The target is a cadherin domain of human protocadherin gamma-C4: PRQQLDLEIGEAAPPGQRFPLEKAQDADVGSNSISSYRLSSNEHFALDVKKRSDGSLVPELLLEKPLDREKQSDYRLVLTAVDGGNPPRSGTAELRVSVLDVNDNAPAF

The starting binder is a nanobody: DVQLVESGGGLVQPGGSLRLSCAASGFTFSDYGMGWFRQAPGKEREFIGAIAGSGLAIFYAISEKGRFTISRDNSKNTLYLQMNSLRPEDTAVYYCAKDKDPTKTWHDDYDYWGQGTLVTVSS

Computed backbone of the complex, before any changes:
């Protein structure tokens, strides 16, 4: 896998936010259509996959649990796309999530 | 009505820096995600990245994160693209675009576009 996708999220971001990923790809994953996406195991993010009217899939990253930059400021996740071939082929991209220190207000003590 | 006006383009030497601005009007700026795109001569338009309406989340579609930084100032209704360490292959017309849907962090549909600002990187 050679593709790297970069996402920066402020640590104050509320759970429930969605981050579409499909516009980030600059390499084909093989066949004409993707049949599924998978995301590597992690504590904070889930993968939600929407289907367009033309049948193509749109992967979205979903923030499920709050981020805490002091506990972990960087996540390296693997997104896998699998086509519908026989045998199926797959491609991977590394998704790097960087947690930003968003200090828009005075620090709470 | 919605208007997006890019500025800050120009001629710059390789290794130089430019800061592009996109002045927005005609909508509640902070409600919408915004995107930056570019189109080099003879090539298709390329997505650079997007920023949430709040400014709290930024996505980079091209591995330009180390050289390009997207930001916004909602009090000035302005979107920015800071470009550092510029190379000749960064020569393009740069466009800002307004996300269609205010209920999303950002979306892959953009309904209004600026006219673009030309960046030329040449020695």
């Amino acid at each position: 896998p050679r593709q790297q996708l970069d996402l920066e999220i402020g640590e104050a971001a509320p759970p429930g936010q969605r981050f579409p990923l499909e516009k980030a790809q600059d390499a084909d994953v093989g066949s004409n259509s993707i049949s599924s996406y998978r995301l590597s195991s992690n504590e904070h993010f889930a993968l939600d996959v929407k289907k367009r009217s033309d049948g193509s899939l749109v992967p979205e990253l979903l923030l499920e649990k709050p981020l805490d930059r002091e506990k972990q400021s960087d996540y390296r996740l693997v997104l896998t796309a699998v086509d519908g071939g026989n045998p199926p082929r797959s491609g991977t991209a590394e998704l790097r999530v960087s947690v930003l220190d968003v200090n828009d207000n005075a620090p709470a003590f | 009505d919605v208007q997006l006006v890019e500025s800050g383009g120009g001629l710059v030497q390789p290794g130089g820096s430019l800061r592009l601005s996109c002045a927005a009007s005609g909508f509640t700026f902070s409600d919408y995600g915004m995107g930056w795109f570019r189109q080099a001569p003879g090539k298709e338009r390329e997505f650079i990245g997007a920023i949430a309406g709040s400014g709290l989340a930024i996505f980079y579609a091209i591995s330009e994160k180390g050289r390009f930084t997207i930001s916004r100032d909602n009090s000035k209704n302005t979107l920015y693209l800071q470009m550092n360490s510029l190379r000749p292959e960064d020569t393009a017309v740069y466009y800002c675009a307004k996300d269609k849907d205010p209920t999303k962090t950002w979306h892959d549909d953009y309904d209004y576009w600026g006219q673009g600002t030309l960046v030329t990187v040449s020695s």

Residues are numbered sequentially along each chain, not by an antibody scheme. The site lies mostly on the target's strands, taking in Q4 to G10, Q17 to P20, R52 and R96, along with loop residues such as L21 and E22. All structures and outcomes here are computed predictions, and none has been confirmed by experiment.

The starting nanobody is the first reference. It cannot be placed reliably on the target, so its residues have no contacts to report. What happens with I58E in its CDR2 loop and T105S in its CDR3 loop? The design comes out behind in the prediction, and its placement is also uncertain. One mutation adds a charge and the other removes a methyl group, but their effects cannot be separated.

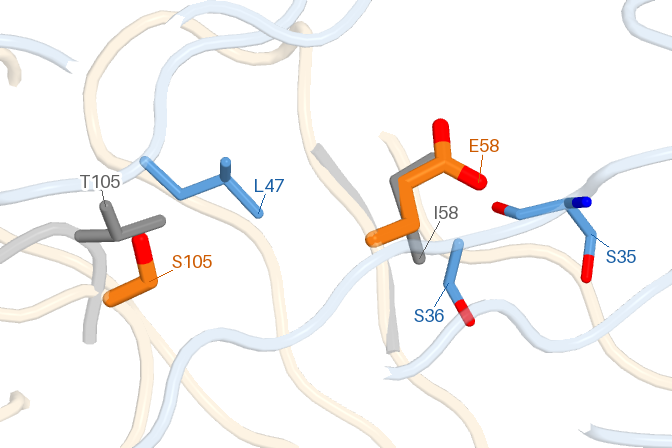
I58E and T105S near target S35, S36 and L47, with the old binder laid onto the new pose, old side chains gray, new ones orange and target residues blue. Here and below, any dashes link polar atoms that lie close in one sampled model; the text counts only contacts that most of the models share.

Does the starting nanobody gain from the larger side chains of A57I, I58Y and D108W? The modelled interface deteriorates. Bulky groups can bury more surface where they fit, but no dependable pose emerges to show whether these do.

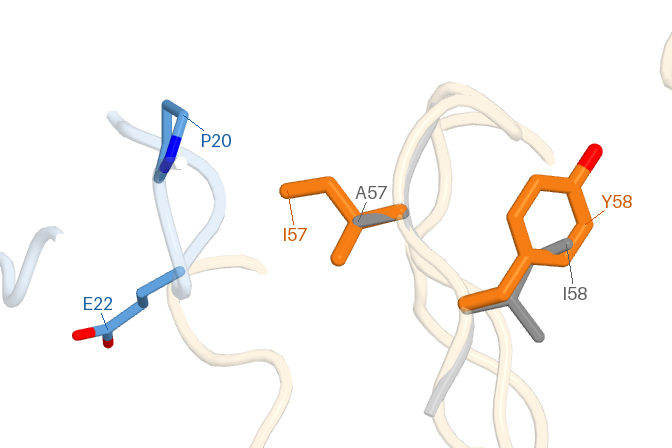
I58Y and A57I near target P20 and E22, with the old binder laid onto the new pose.

What about the gentler pair I58M and W106Y, which keeps one position hydrophobic and the other aromatic? This is predicted to be damaging. The placement stays unresolved, and neither mutation can be blamed individually.

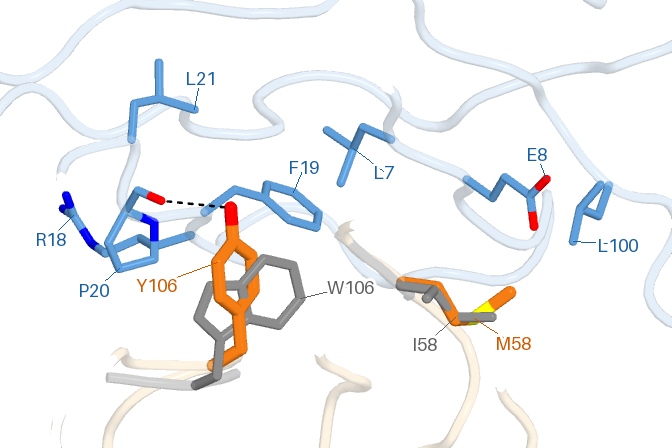
W106Y and I58M with target L7, E8, F19 and P20.

How does the nanobody fare when A57D adds an acid, I58V shortens a side chain and D108Y trades an acid for a ring? It falls behind the reference in the prediction, with no trustworthy contacts to explain why.

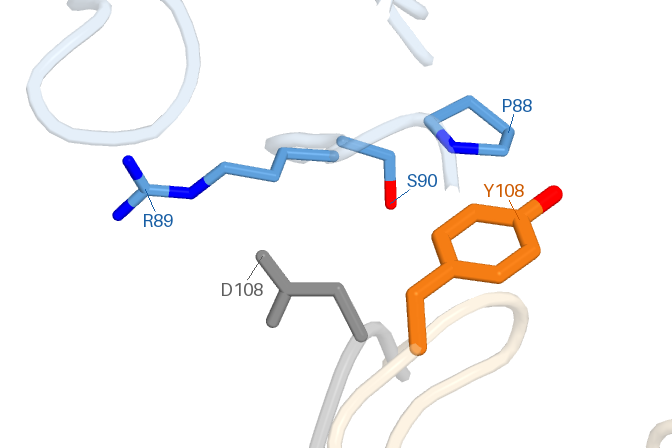
D108Y near target P88, R89 and S90, with the old binder laid onto the new pose.

What does W106V do alone, replacing a broad ring system in CDR3 with a small branched group? The modelled interface deteriorates. Although the pose remains uncertain, this suggests that valine lacks something tryptophan supplies, perhaps surface area or a hydrogen-bond donor.

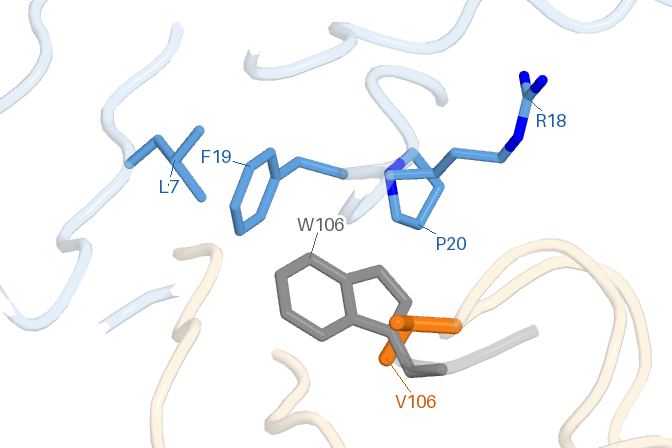
W106V with target L7, R18, F19 and P20.

And D108L alone, which exchanges a charged CDR3 side chain for a hydrophobic one of similar shape? It is predicted to be advantageous, and this design becomes the reference. The nanobody now takes a defined pose, with its L108 against target L21. Leucine probably suits this nonpolar neighbour better than aspartate, which is costly to strip of water.

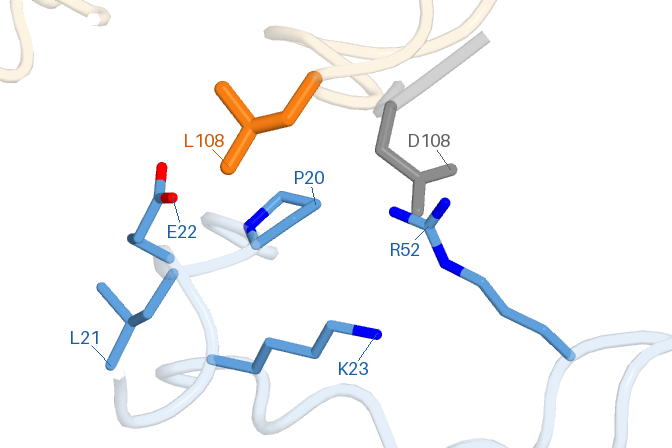
D108L with target P20, L21, E22 and R52.

In this reference, binder I58 forms a backbone-to-backbone hydrogen bond with target E8. What follows from I58W? The modelled interface deteriorates sharply, and the pose is no longer reliable. Tryptophan can make the same backbone bond, so that contact does not explain the loss. Its bulk may be awkward among the present neighbours.

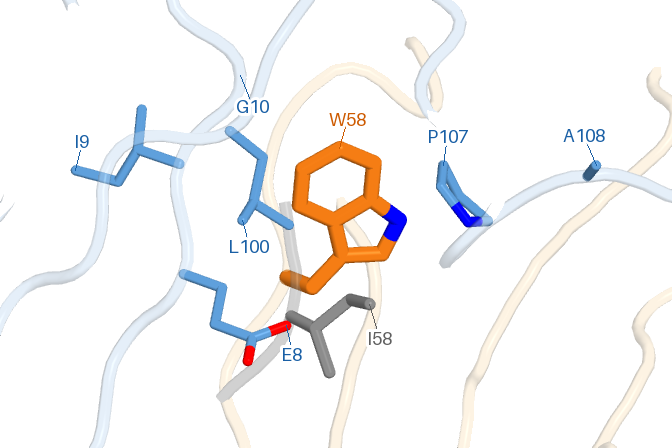
I58W with target E8, I9, G10 and L100.

Binder A57 rests on target F19, and binder L108 on target L21. Binder T105 touches target Q17 and F19 and hydrogen-bonds to the backbone of R18. What do A57M, T105V and L108S do together? The design comes out far behind in the prediction and has no settled placement. Methionine may crowd its site, valine lacks threonine's hydroxyl, and serine offers little nonpolar surface. Any of these could contribute.

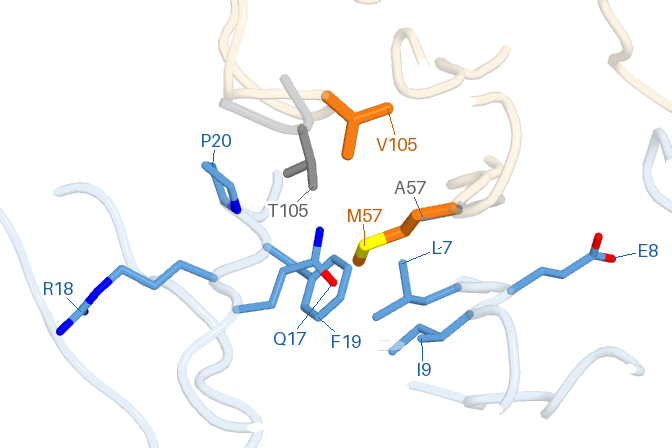
A57M and T105V near target Q17, R18 and F19, with the variant laid onto the reference pose.

Back at the binder position that pairs with the backbone of target E8, what is the effect of I58D? It is predicted to be severely damaging, leaving the pose in doubt. An acid here may repel target E8, and aspartate is also less suited than isoleucine to an extended strand.

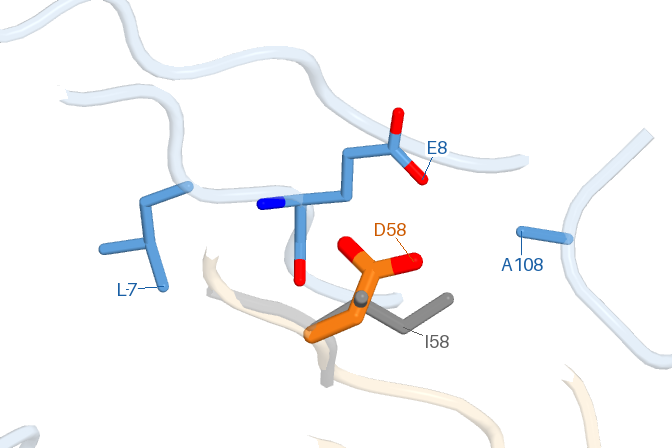
I58D near target L7 and E8, with the variant laid onto the reference pose.

Binder L56 shares a backbone hydrogen bond with target G10. Binder W106 lies against target L7, F19 and P20 and hydrogen-bonds to the P20 backbone. How do L56G and W106L fare, combined with L108I beside target L21? The modelled interface deteriorates greatly, and no clear pose remains. Glycine may loosen the paired backbone, leucine has neither a ring nor a side-chain donor, and isoleucine branches differently, but the design does not isolate a cause.

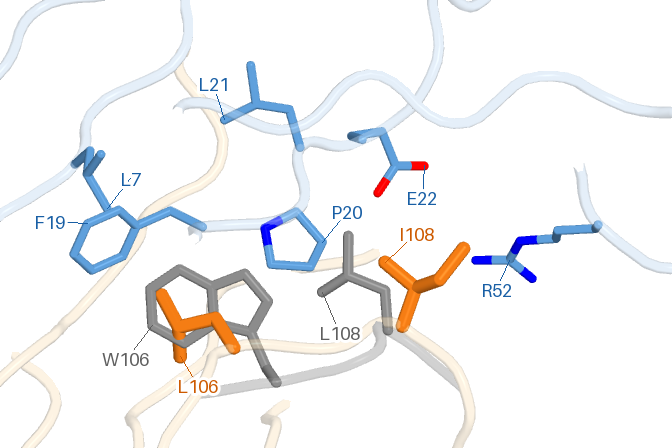
W106L and L108I near target L7, F19, P20 and L21, with the variant laid onto the reference pose.

Binder F59 touches target L5, L7, L21 and E22, while its neighbour I58 pairs with target E8. What if I58W comes together with F59L? The pair is predicted to be tolerated, about level with the reference, which stays in place. Binder W58 keeps the backbone bond and adds packing against target E8 and L100, while L59 touches only target L7. Since I58W alone does so poorly, the smaller residue at 59 seems to compensate, perhaps by letting the strand adjust.

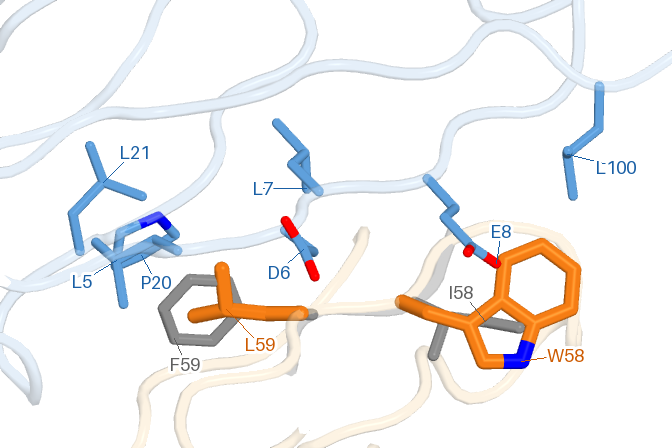
F59L and I58W with target L5, L7, E8, L21 and L100.

What comes of L56D, T105G and W106F, which alter the binder residues hydrogen-bonded to the backbones of target G10, R18 and P20 respectively? The design lands far behind in the prediction and cannot be positioned with confidence. Glycine and phenylalanine both lack side-chain donors, and aspartate may disfavor strand pairing, so several explanations are open.

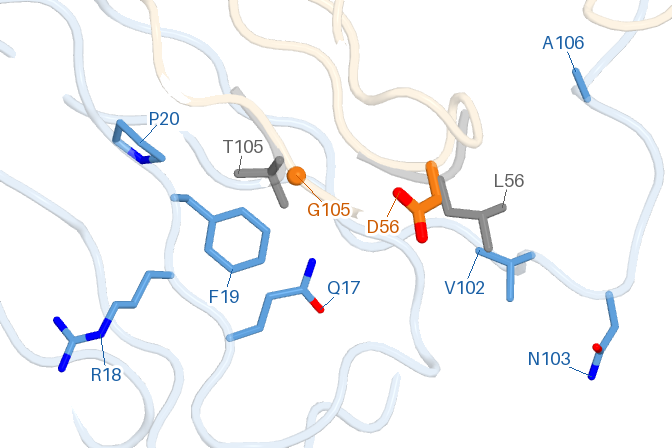
L56D and T105G with target Q17, R18, F19 and V102.

Suppose binder T105 is left in place, and only L56D and W106F are made at the contacts with target G10 and P20. Does the picture change? This too is predicted to be severely damaging, with an uncertain pose. The loss therefore does not require T105G, though either remaining mutation could be responsible.

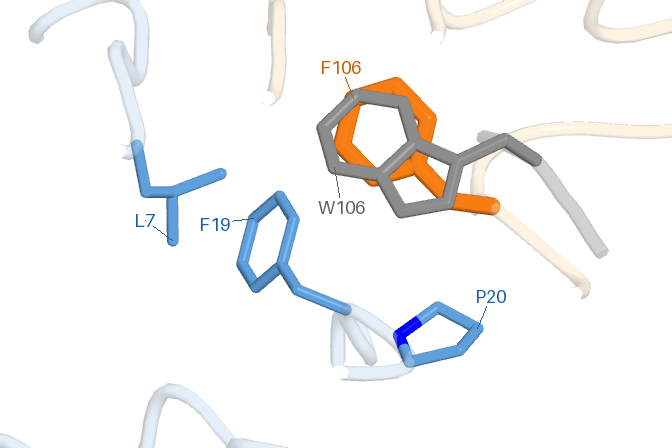
W106F with target L7, F19 and P20.

Binder S54 has no consistent partner, whereas L56 pairs with target G10 and binder L108 meets target L21. How do S54Y, L56K and L108F play out? The modelled interface deteriorates markedly, and the placement becomes unreliable. Two added rings and a charge may be hard to accommodate, but there are no contacts to check this against.

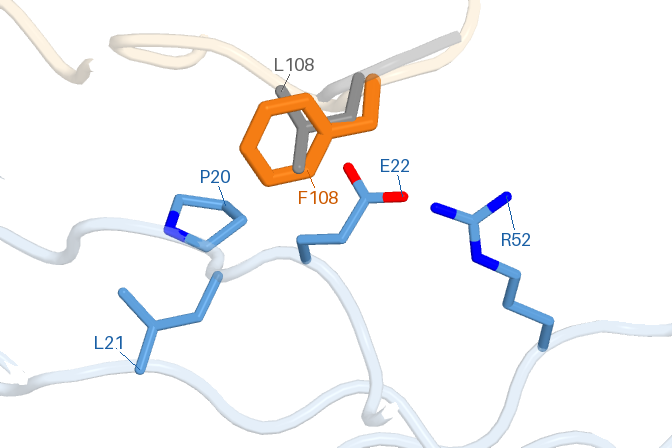
L108F near target P20, L21, E22 and R52, with the variant laid onto the reference pose.

What if L56Y puts a ring opposite target G10, while T105G and W106F change the residues bonded to target R18 and P20? The prediction puts this design far behind, again without a dependable pose. Every design with F106 has done badly, which might reflect its missing donor, but each also changes binder position 56.

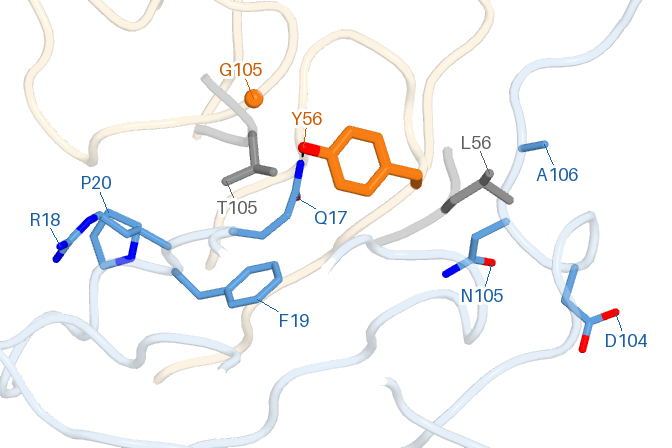
L56Y and T105G with target Q17, R18, F19 and N105.

Binder K104 makes no lasting contact with the target, while W106 covers target L7, F19 and P20. What is the result of K104G with W106Y? The modelled interface improves, and this design becomes the reference. Binder Y106 keeps the same packing partners and the hydrogen bond to the target P20 backbone, while G104 stays unengaged. Binder L108 now also reaches target P20, and binder T105 loses its contacts with target Q17, R18 and F19.

Tyrosine plausibly fits because, like tryptophan, it combines a ring with a donor. It cannot take sole credit, however: glycine may reshape the loop, and W106Y comes out behind when paired with I58M in the starting nanobody.

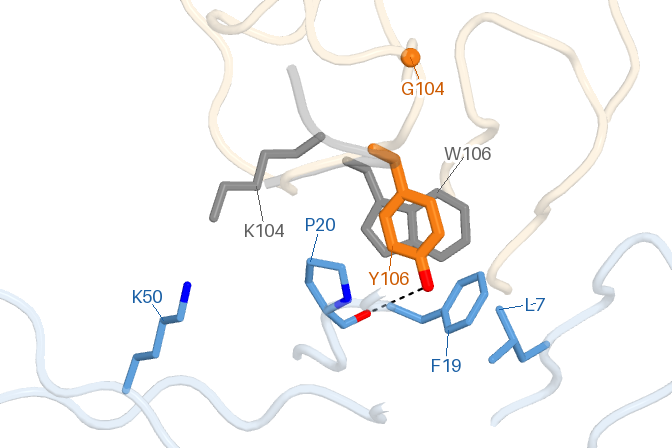
W106Y and K104G with target L7, F19, P20 and K50.

Binder L56 still pairs with target G10, binder F59 now touches target L5, L7 and L21, and binder G104 has no regular partner. Where do L56T, F59L and G104K lead? The design comes out ahead in the prediction and becomes the reference. Binder T56 keeps the backbone bond, L59 retains target L7 and L21, and the restored K104 only grazes target Q17. In the nanobody's framework, F47 gains contact with target E22 and K65 with target D6, although that lysine also sits near the like charge of target R96. Threonine's preference for strands and a smaller residue at 59 may let the framework settle closer, but no mutation is tested alone.

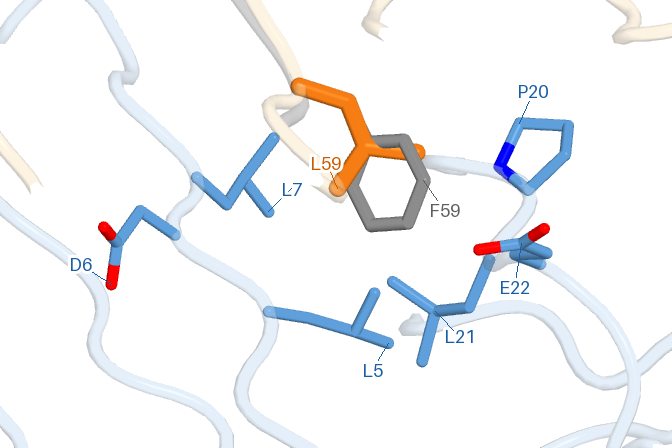
F59L with target L5, L7, L21 and E22.

This last design is the best overall, carrying L56T, F59L, W106Y and D108L. It comes out far ahead of the start in the prediction, and its interface is modelled with moderate confidence.

Its sequence is: DVQLVESGGGLVQPGGSLRLSCAASGFTFSDYGMGWFRQAPGKEREFIGAIAGSGTAILYAISEKGRFTISRDNSKNTLYLQMNSLRPEDTAVYYCAKDKDPTKTYHLDYDYWGQGTLVTVSS

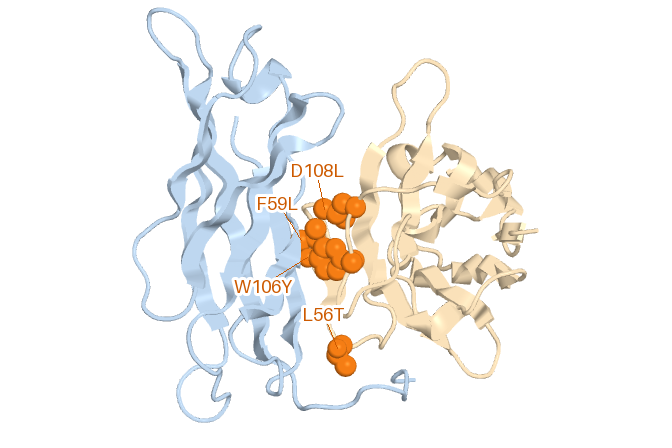
The final complex, with the target pale blue, the binder pale orange and side chains that differ from the start as orange spheres.

Against this target, the predictions favor a binder that pairs along a strand and covers the hydrophobic patch beside it. Binder T56, I58 and Y60 make backbone hydrogen bonds with target G10, E8 and D6, so strand-friendly residues appear to suit these positions. A small alanine at binder 57 meets target F19, and leucine at 59 suffices for target L7 and L21. In CDR3, the favored choices are an aromatic hydrogen-bond donor at 106, tyrosine or tryptophan, facing target L7, F19 and P20, and leucine at 108 against target P20 and L21.

The clearest things to avoid in the binder, according to the predictions, are aspartate at 58 or 108, valine at 106, and tryptophan at 58 while 59 remains phenylalanine. Glycine, tyrosine or a charge at 56, and phenylalanine or leucine at 106, also look unfavorable, though they appear only alongside other mutations.